Side-chain swaps in a minibinder against catechol O-methyltransferase

Our target is catechol O-methyltransferase from Archelosauria: AVLPGVFRTGEDRALGNRPQGTNTPLTVLELGTYCGYATILMAQCLPMGARLYTVEMDPRNAAVAEKVIRLAGFDEDTVELIVGASEEVIPQLKEKHGLLKADFVFMDHWKRCYLRDLQLLEAHGLLLEGATIVADNVVFPGAPHFLQYVKTCGKYQCKMHRTSLEYFRAIPDGMAELTYTGLD

We start from this minibinder: VDFFDFDFFDFLDFSNPEEVLRKLSEMLKELLDLIDEAADSGDLEKLREAMRHHNFISNMFQYFYEKLNQ

Modelled complex:
Amino acid sequence: AVLPGVFRTGEDRALGNRPQGTNTPLTVLELGTYCGYATILMAQCLPMGARLYTVEMDPRNAAVAEKVIRLAGFDEDTVELIVGASEEVIPQLKEKHGLLKADFVFMDHWKRCYLRDLQLLEAHGLLLEGATIVADNVVFPGAPHFLQYVKTCGKYQCKMHRTSLEYFRAIPDGMAELTYTGLD
Amino acid sequence: VDFFDFDFFDFLDFSNPEEVLRKLSEMLKELLDLIDEAADSGDLEKLREAMRHHNFISNMFQYFYEKLNQ
Repeated sequence: AVLPGVFRTGEDRALGNRPQGTNTPLTVLELGTYCGYATILMAQCLPMGARLYTVEMDPRNAAVAEKVIRLAGFDEDTVELIVGASEEVIPQLKEKHGLLKADFVFMDHWKRCYLRDLQLLEAHGLLLEGATIVADNVVFPGAPHFLQYVKTCGKYQCKMHRTSLEYFRAIPDGMAELTYTGLD
Repeated sequence: VDFFDFDFFDFLDFSNPEEVLRKLSEMLKELLDLIDEAADSGDLEKLREAMRHHNFISNMFQYFYEKLNQ
């Protein structure tokens, strides 16, 4: 998969963009924990003091993901799992969970929710200028309205990573990597 | 990989999308149970493969769910 490489690049950019002398922790947000697969891939790459917040709507998925994440050696101070619908969780991230701004966002939940949730992140001021947003599966199953928005709204630099379905290499897919250019 | 392309789409009866969603939902439940069991037993290779399959089937479920509800 493309994610570990894109994640490491995004981390390096975020850390390199820090003003000298600052010690602001790297903050990662994942929408769509599922069983914790991508969560663990990203957590293995986190620098000391970083925090990963991951959001899962299905409590059965969340229960298994919690077990697997803790088995992998990541405690709640490093990986915080939040059970709830992303549209309800995102507005509460600052006040209830202490996530002020994200350096990196990974979207792998319901593709029809990508645009709505990106716009919620924008509206609540949760994106750091220069933040990386990665959206998986934007070709299959597909997120055409999300792609149209990010390519035309003027708020993002968009780079497409070509992929294929894991078990069907003849079916093309893609991962969109966005860089947030900043807005009020 | 080419085999999955042919068999997977031939196996799925597009004239009965509710049955496709039911089959995928049952697969997701079974995969989640397998993940839970593999985590308890410490079989890391089985755990990784089951998590990978669960992710793929989740995306397939979303695809057919959205097609049914268009």

Every structure and binding effect here is a computed prediction, and none has been measured.

1. Following p.Phe9His/p.Phe56Thr, predicted binding is essentially unaltered, so the starting design remains our reference, the best so far. The binder's residue 9 moves from target Ile171 to Phe168, while the smaller Thr56 keeps target Tyr167 but lets go of Phe168.

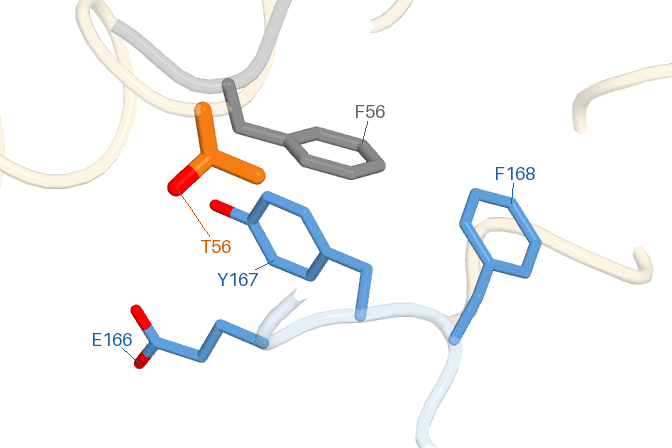
Here is p.Phe56Thr by target Glu166, Tyr167 and Phe168, with the old side chain gray, the new one orange and the target blue. Only one of the repeated predictions is pictured each time, with dashes for its possible hydrogen bonds; the description keeps to bonds found in a majority of the models.

2. If you make p.Asp5Asn/p.Arg52Lys, predicted binding stays put, and so does the reference. The binder's residue 5 hardly reaches the target in either form. Lys52 gives up arginine's salt bridge to target Glu166 and lies against Tyr37, which suggests the bridge is dispensable.

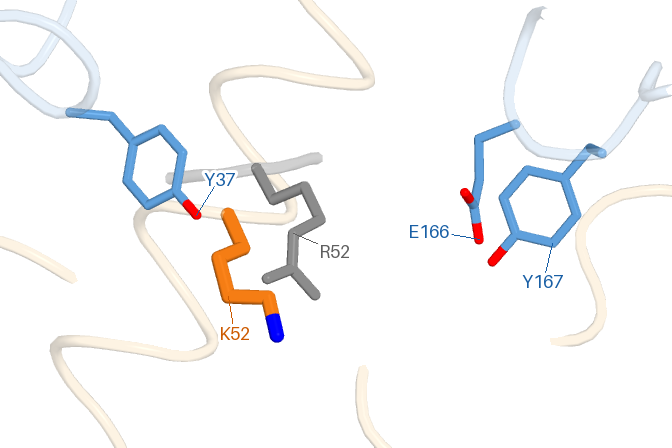
We see p.Arg52Lys with target Tyr37, Glu166 and Tyr167.

3. Mutant p.Phe56Tyr/p.Tyr63Phe behaves in the model much like the reference, which we keep. The binder's Tyr56 trades target Phe168 for Glu166, and Phe63 adds target Leu165 to Phe140 and Pro141. Both positions stay aromatic, perhaps explaining the tie.

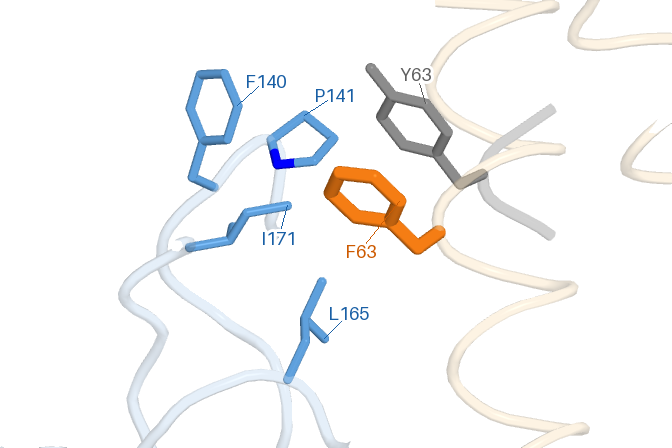
This is p.Tyr63Phe near target Phe140, Pro141 and Leu165.

4. With p.Asp36Glu in place, the binder is predicted to match the reference, so we drop the swap. The longer acid reaches target Arg60 as well as Lys67, but an extra salt bridge may be worth little where water competes for the charges.

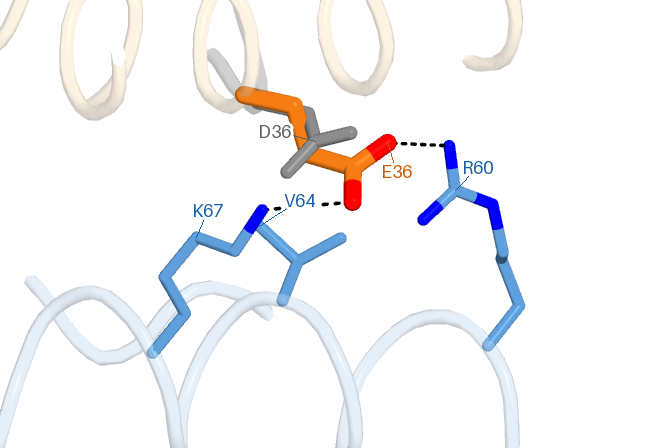
Target Arg60, Val64 and Lys67 appear with p.Asp36Glu.

5. After p.Tyr63Glu, predicted binding is about the same, and the reference stands. The binder's Glu63 keeps target Pro141, loses Phe140 and comes near the like charge of Asp173. That sounds costly, and the contacts do not explain why it is tolerated.

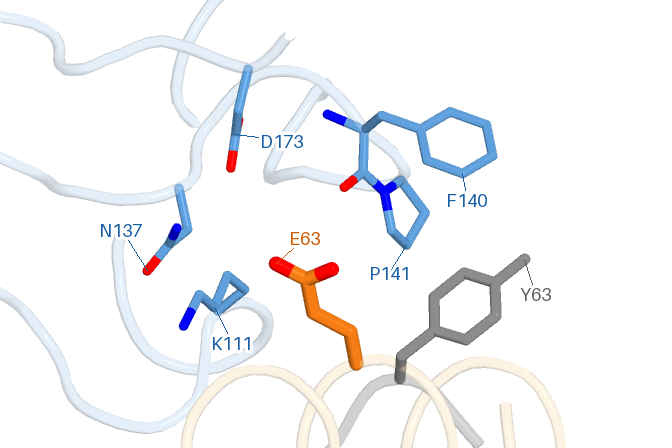
Here is p.Tyr63Glu with target Phe140, Pro141 and Asp173.

6. Make p.Glu49Asn/p.Phe56Lys, and predicted binding holds level, so neither swap stays. The binder's residue 49 loses only a glancing contact with target Tyr167. Lys56 exchanges target Phe168 for a salt bridge to Glu166, possibly an even trade.

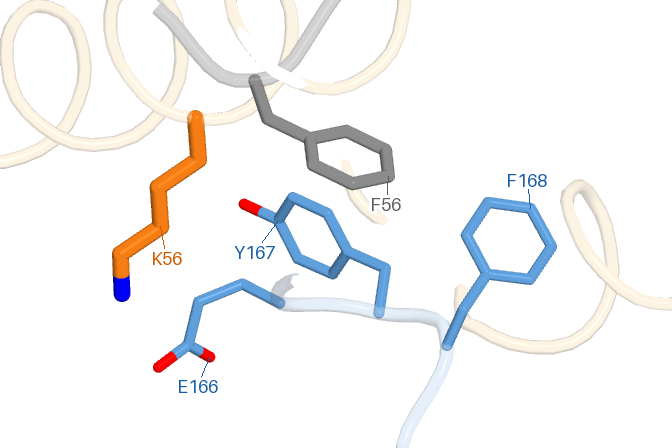
We see p.Phe56Lys beside target Glu166, Tyr167 and Phe168.

7. Mutant p.Asn55Lys/p.Phe56Leu comes out as an improved binder in the prediction and becomes the reference. On the binder's third helix, Asn55 only brushed target Asp108, whereas the long, positive Lys55 forms salt bridges with Asp108 and Asp136. Leu56 keeps target Tyr167 and Phe168 and adds Leu165. Charge pairing and a better hydrophobic fit are both plausible, and we cannot divide the credit.

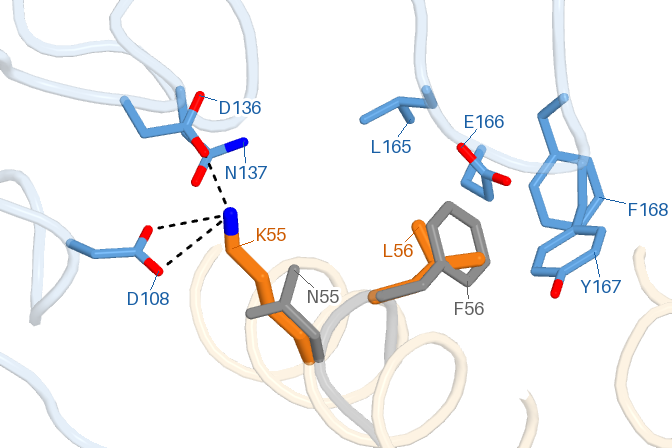
This is p.Asn55Lys/p.Phe56Leu with target Asp108, Asp136, Leu165, Tyr167 and Phe168.

8. With p.Arg52Ile/p.Met60Phe added, the binder is predicted to outbind the reference, and we carry both swaps forward. Its Ile52 rests against target Tyr37 and Glu166, without arginine's salt bridge. Where its Met60 grazed target Phe140, Phe60 nestles against Phe140, Leu165 and Phe168. Covering that greasy patch may help, though neither swap is tested alone.

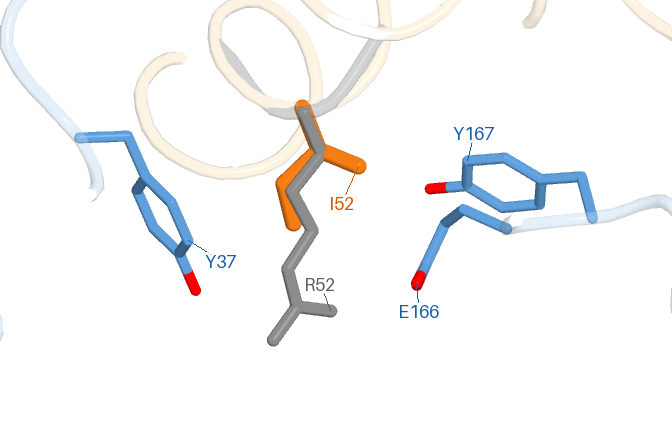
Target Tyr37, Glu166 and Tyr167 appear with p.Arg52Ile.

9. Following p.Ala39Phe/p.Met51Val, predicted binding is reduced, and we keep the reference. The binder's bulky Phe39 presses on target Lys67 and Leu71, which alanine only skimmed, while the shorter Val51 loses target Gly36 and Val68. Binder Asp40 also loses its bridge to target Lys67. Crowding at one site or a gap at the other could be responsible.

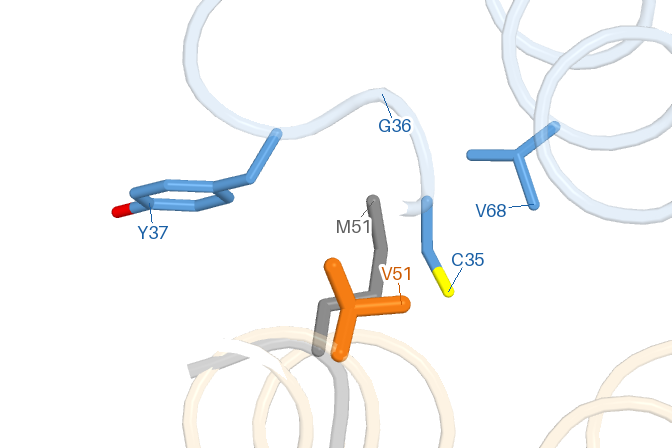
Here is p.Met51Val with target Cys35, Gly36, Tyr37 and Val68.

10. If you make p.Asn59Tyr/p.Gln62Tyr, predicted binding goes down sharply, so we discard both. The binder's Tyr59 still hydrogen-bonds to target Asn137, but leaves Pro141 for Tyr34 and Lys111. Tyr62 keeps only target Trp110, losing glutamine's hydrogen bond to the Lys111 backbone, and binder Lys55 parts from target Asp136. The rings may be too bulky for this polar cluster.

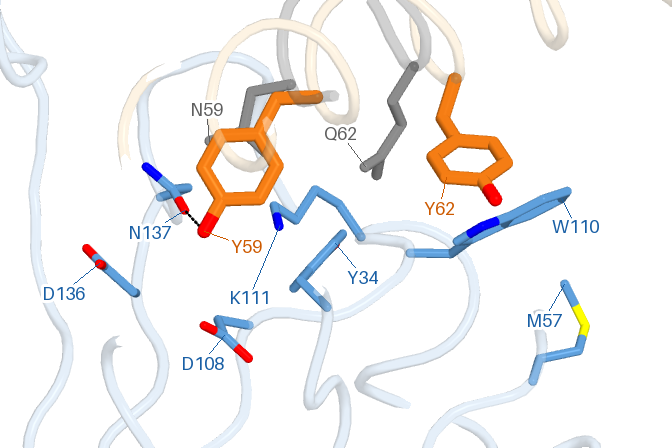
We see p.Asn59Tyr/p.Gln62Tyr among target Tyr34, Trp110, Lys111, Asp136 and Asn137.

11. Mutant p.Phe9Ile/p.Leu32Gln is modelled as a severely compromised binder, leaving the reference in place. Its Ile9 keeps target Phe168 but loses Ile171. On its second helix, Gln32 keeps target Arg60 but loses Val64, and binder Leu47 and Met51 slip off target Val68. A polar amide may suit this hydrophobic stretch poorly, although the swaps come together.

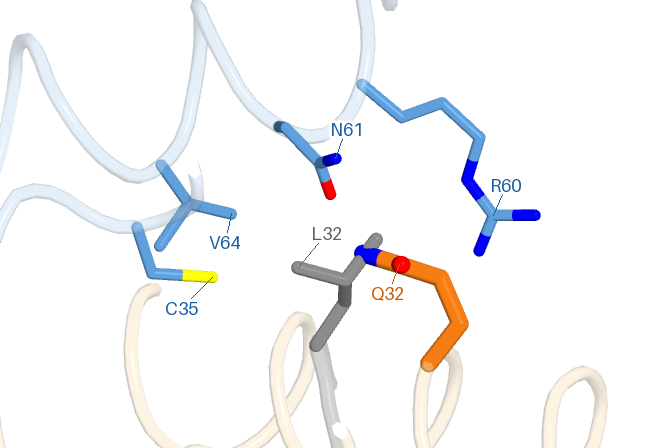
This is p.Leu32Gln near target Cys35, Arg60 and Val64.

12. With p.Tyr63Phe alone, the binder is expected to match the reference, which stays. The ring keeps target Phe140 and loses Pro141, and the hydroxyl seems to contribute little.

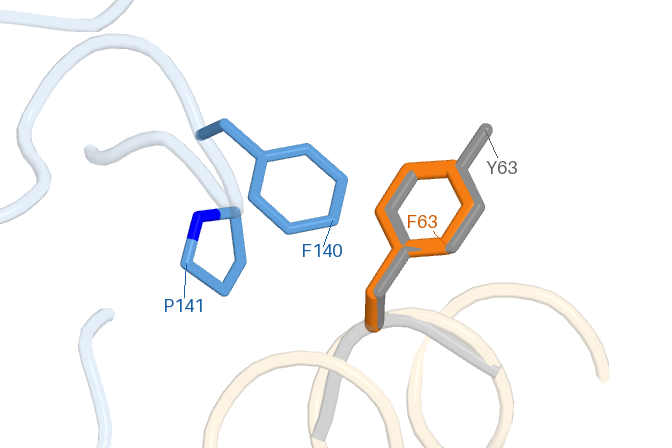
Target Phe140 and Pro141 appear with p.Tyr63Phe.

13. After p.Phe8Leu/p.Phe9Ser, predicted binding is virtually unchanged, and so is our reference. On the binder's first helix, Leu8 still meets target Phe168, while Ser9 loses both Phe168 and Ile171. Position 9 looks dispensable, which points toward Gln32 as the trouble in mutant 11.

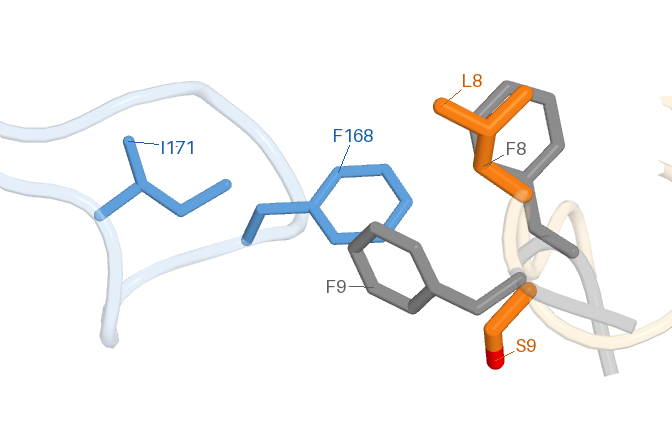
Here is p.Phe8Leu/p.Phe9Ser with target Phe168 and Ile171.

14. Make p.Ile52Lys/p.Phe61Tyr, and predicted binding stays about where it is, so neither is kept. The binder's Lys52 retains target Tyr37 and restores a salt bridge to Glu166, with no evident benefit. Tyr61 meets target Trp110 as phenylalanine does.

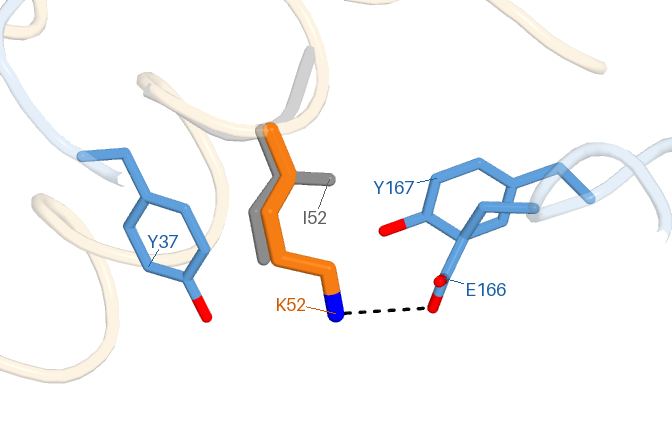
We see p.Ile52Lys beside target Tyr37, Glu166 and Tyr167.

15. Mutant p.Leu32Tyr/p.Tyr65Ile behaves as a far weaker binder in the model, and the reference holds. Its Tyr32 adds target Cys35 and a hydrogen bond to Asn61, so more contact need not mean a better design. Its Ile65 still touches target Trp110, but binder Phe61 no longer does. Either an oversized residue 32 or poorer cover of that tryptophan could explain the drop.

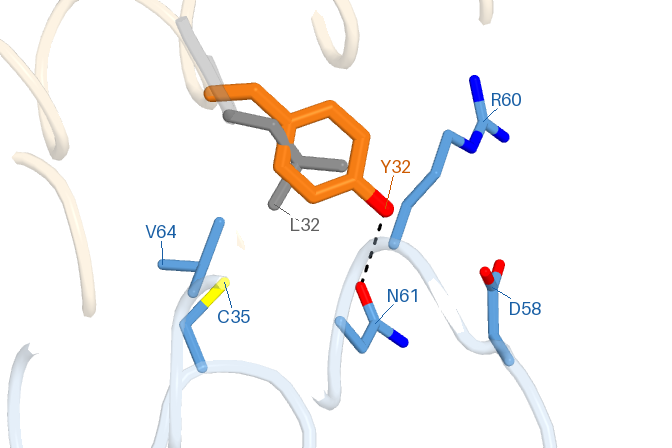
This is p.Leu32Tyr with target Cys35, Arg60, Asn61 and Val64.

16. With p.His53Val in place, the binder is predicted to outperform the reference and replaces it. Both side chains lie against target Tyr167, and an unfavorable approach of binder Lys55 to target Lys111 disappears. That repulsion also vanishes in mutant 14 without a gain, so a small nonpolar group may simply suit the tyrosine ring better.

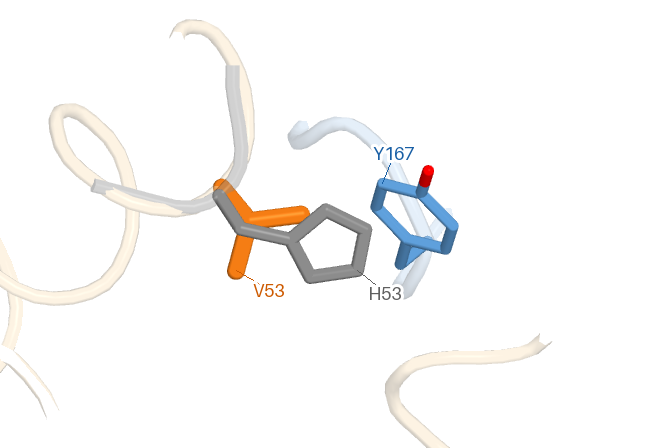
Target Tyr167 appears with p.His53Val.

17. Following p.Phe4Ile/p.Phe61Gln, predicted binding is reduced, so we keep the reference. The binder's Ile4 preserves the contacts with target Tyr167 and Phe168, but Gln61 loses hold of target Trp110. Since tyrosine is tolerated at 61, the missing ring is the likelier cause, though it is not isolated.

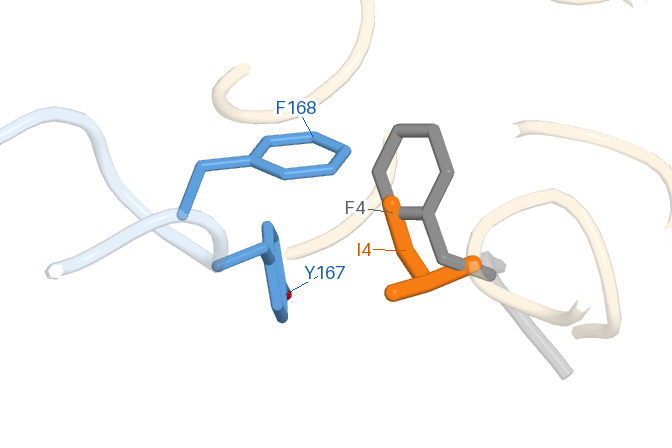
Here is p.Phe4Ile by target Tyr167 and Phe168.

18. If you make p.Tyr63Phe on this reference, predicted binding again stays put, and we keep tyrosine. Either ring lies against target Phe140 and Pro141.

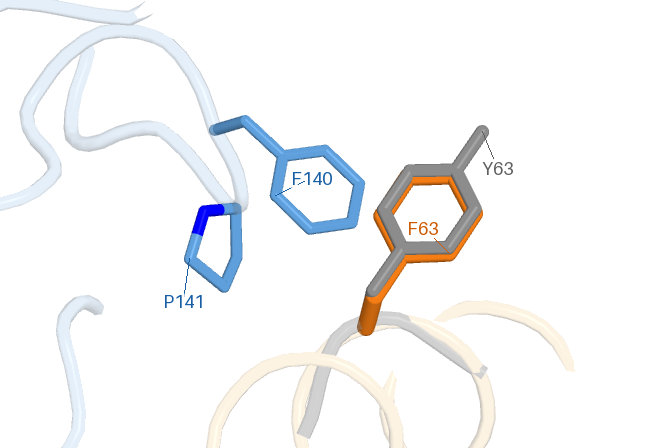
We see p.Tyr63Phe with target Phe140 and Pro141.

Our best design is therefore mutant 16, which carries p.Arg52Ile/p.His53Val/p.Asn55Lys/p.Phe56Leu/p.Met60Phe and is predicted to bind far better than the start: VDFFDFDFFDFLDFSNPEEVLRKLSEMLKELLDLIDEAADSGDLEKLREAMIVHKLISNFFQYFYEKLNQ

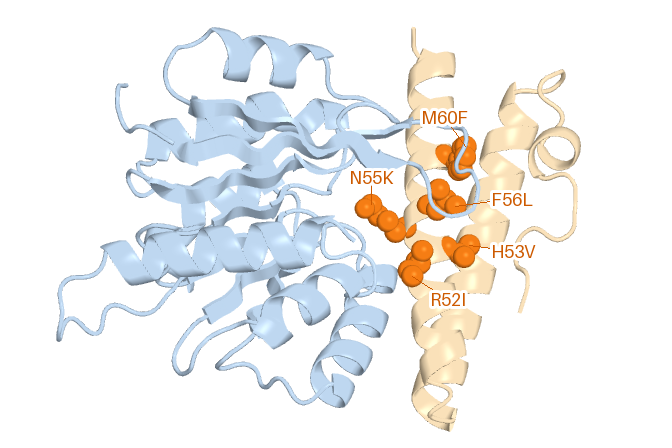
The whole final complex shows the target in pale blue, the binder in pale orange and the changed side chains as orange spheres.

So what does this target want? The predictions favor a binder whose third helix pairs hydrophobic cover with a well-placed charge. Binder Val53, Leu56 and Phe60 cover the target's Phe140, Leu165, Tyr167 and Phe168, while binder Lys55 reaches the target's acidic Asp108 and Asp136. Among these, only Val53 is tested on its own.

They also favor keeping the binder's slim, polar Asn59 and Gln62 by target Asn137 and Lys111, and its aromatic rings at 61 and 65 against target Trp110. Toward target Val64, Lys67 and Val68, the preferred binder residues are a medium-sized Leu32, a small Ala39 and a long Met51, with acids at 36 and 40 pairing with the lysine. Binder positions 9, 52 and 63 look permissive, and extra salt bridges to target Arg60 or Glu166 bring no predicted gain.

What to avoid is inferred from paired swaps: in the binder, the predictions argue against tyrosines at 59 and 62, a polar or bulky residue at 32, enlarging 39 while shortening 51, and removing the rings that face the target's tryptophan.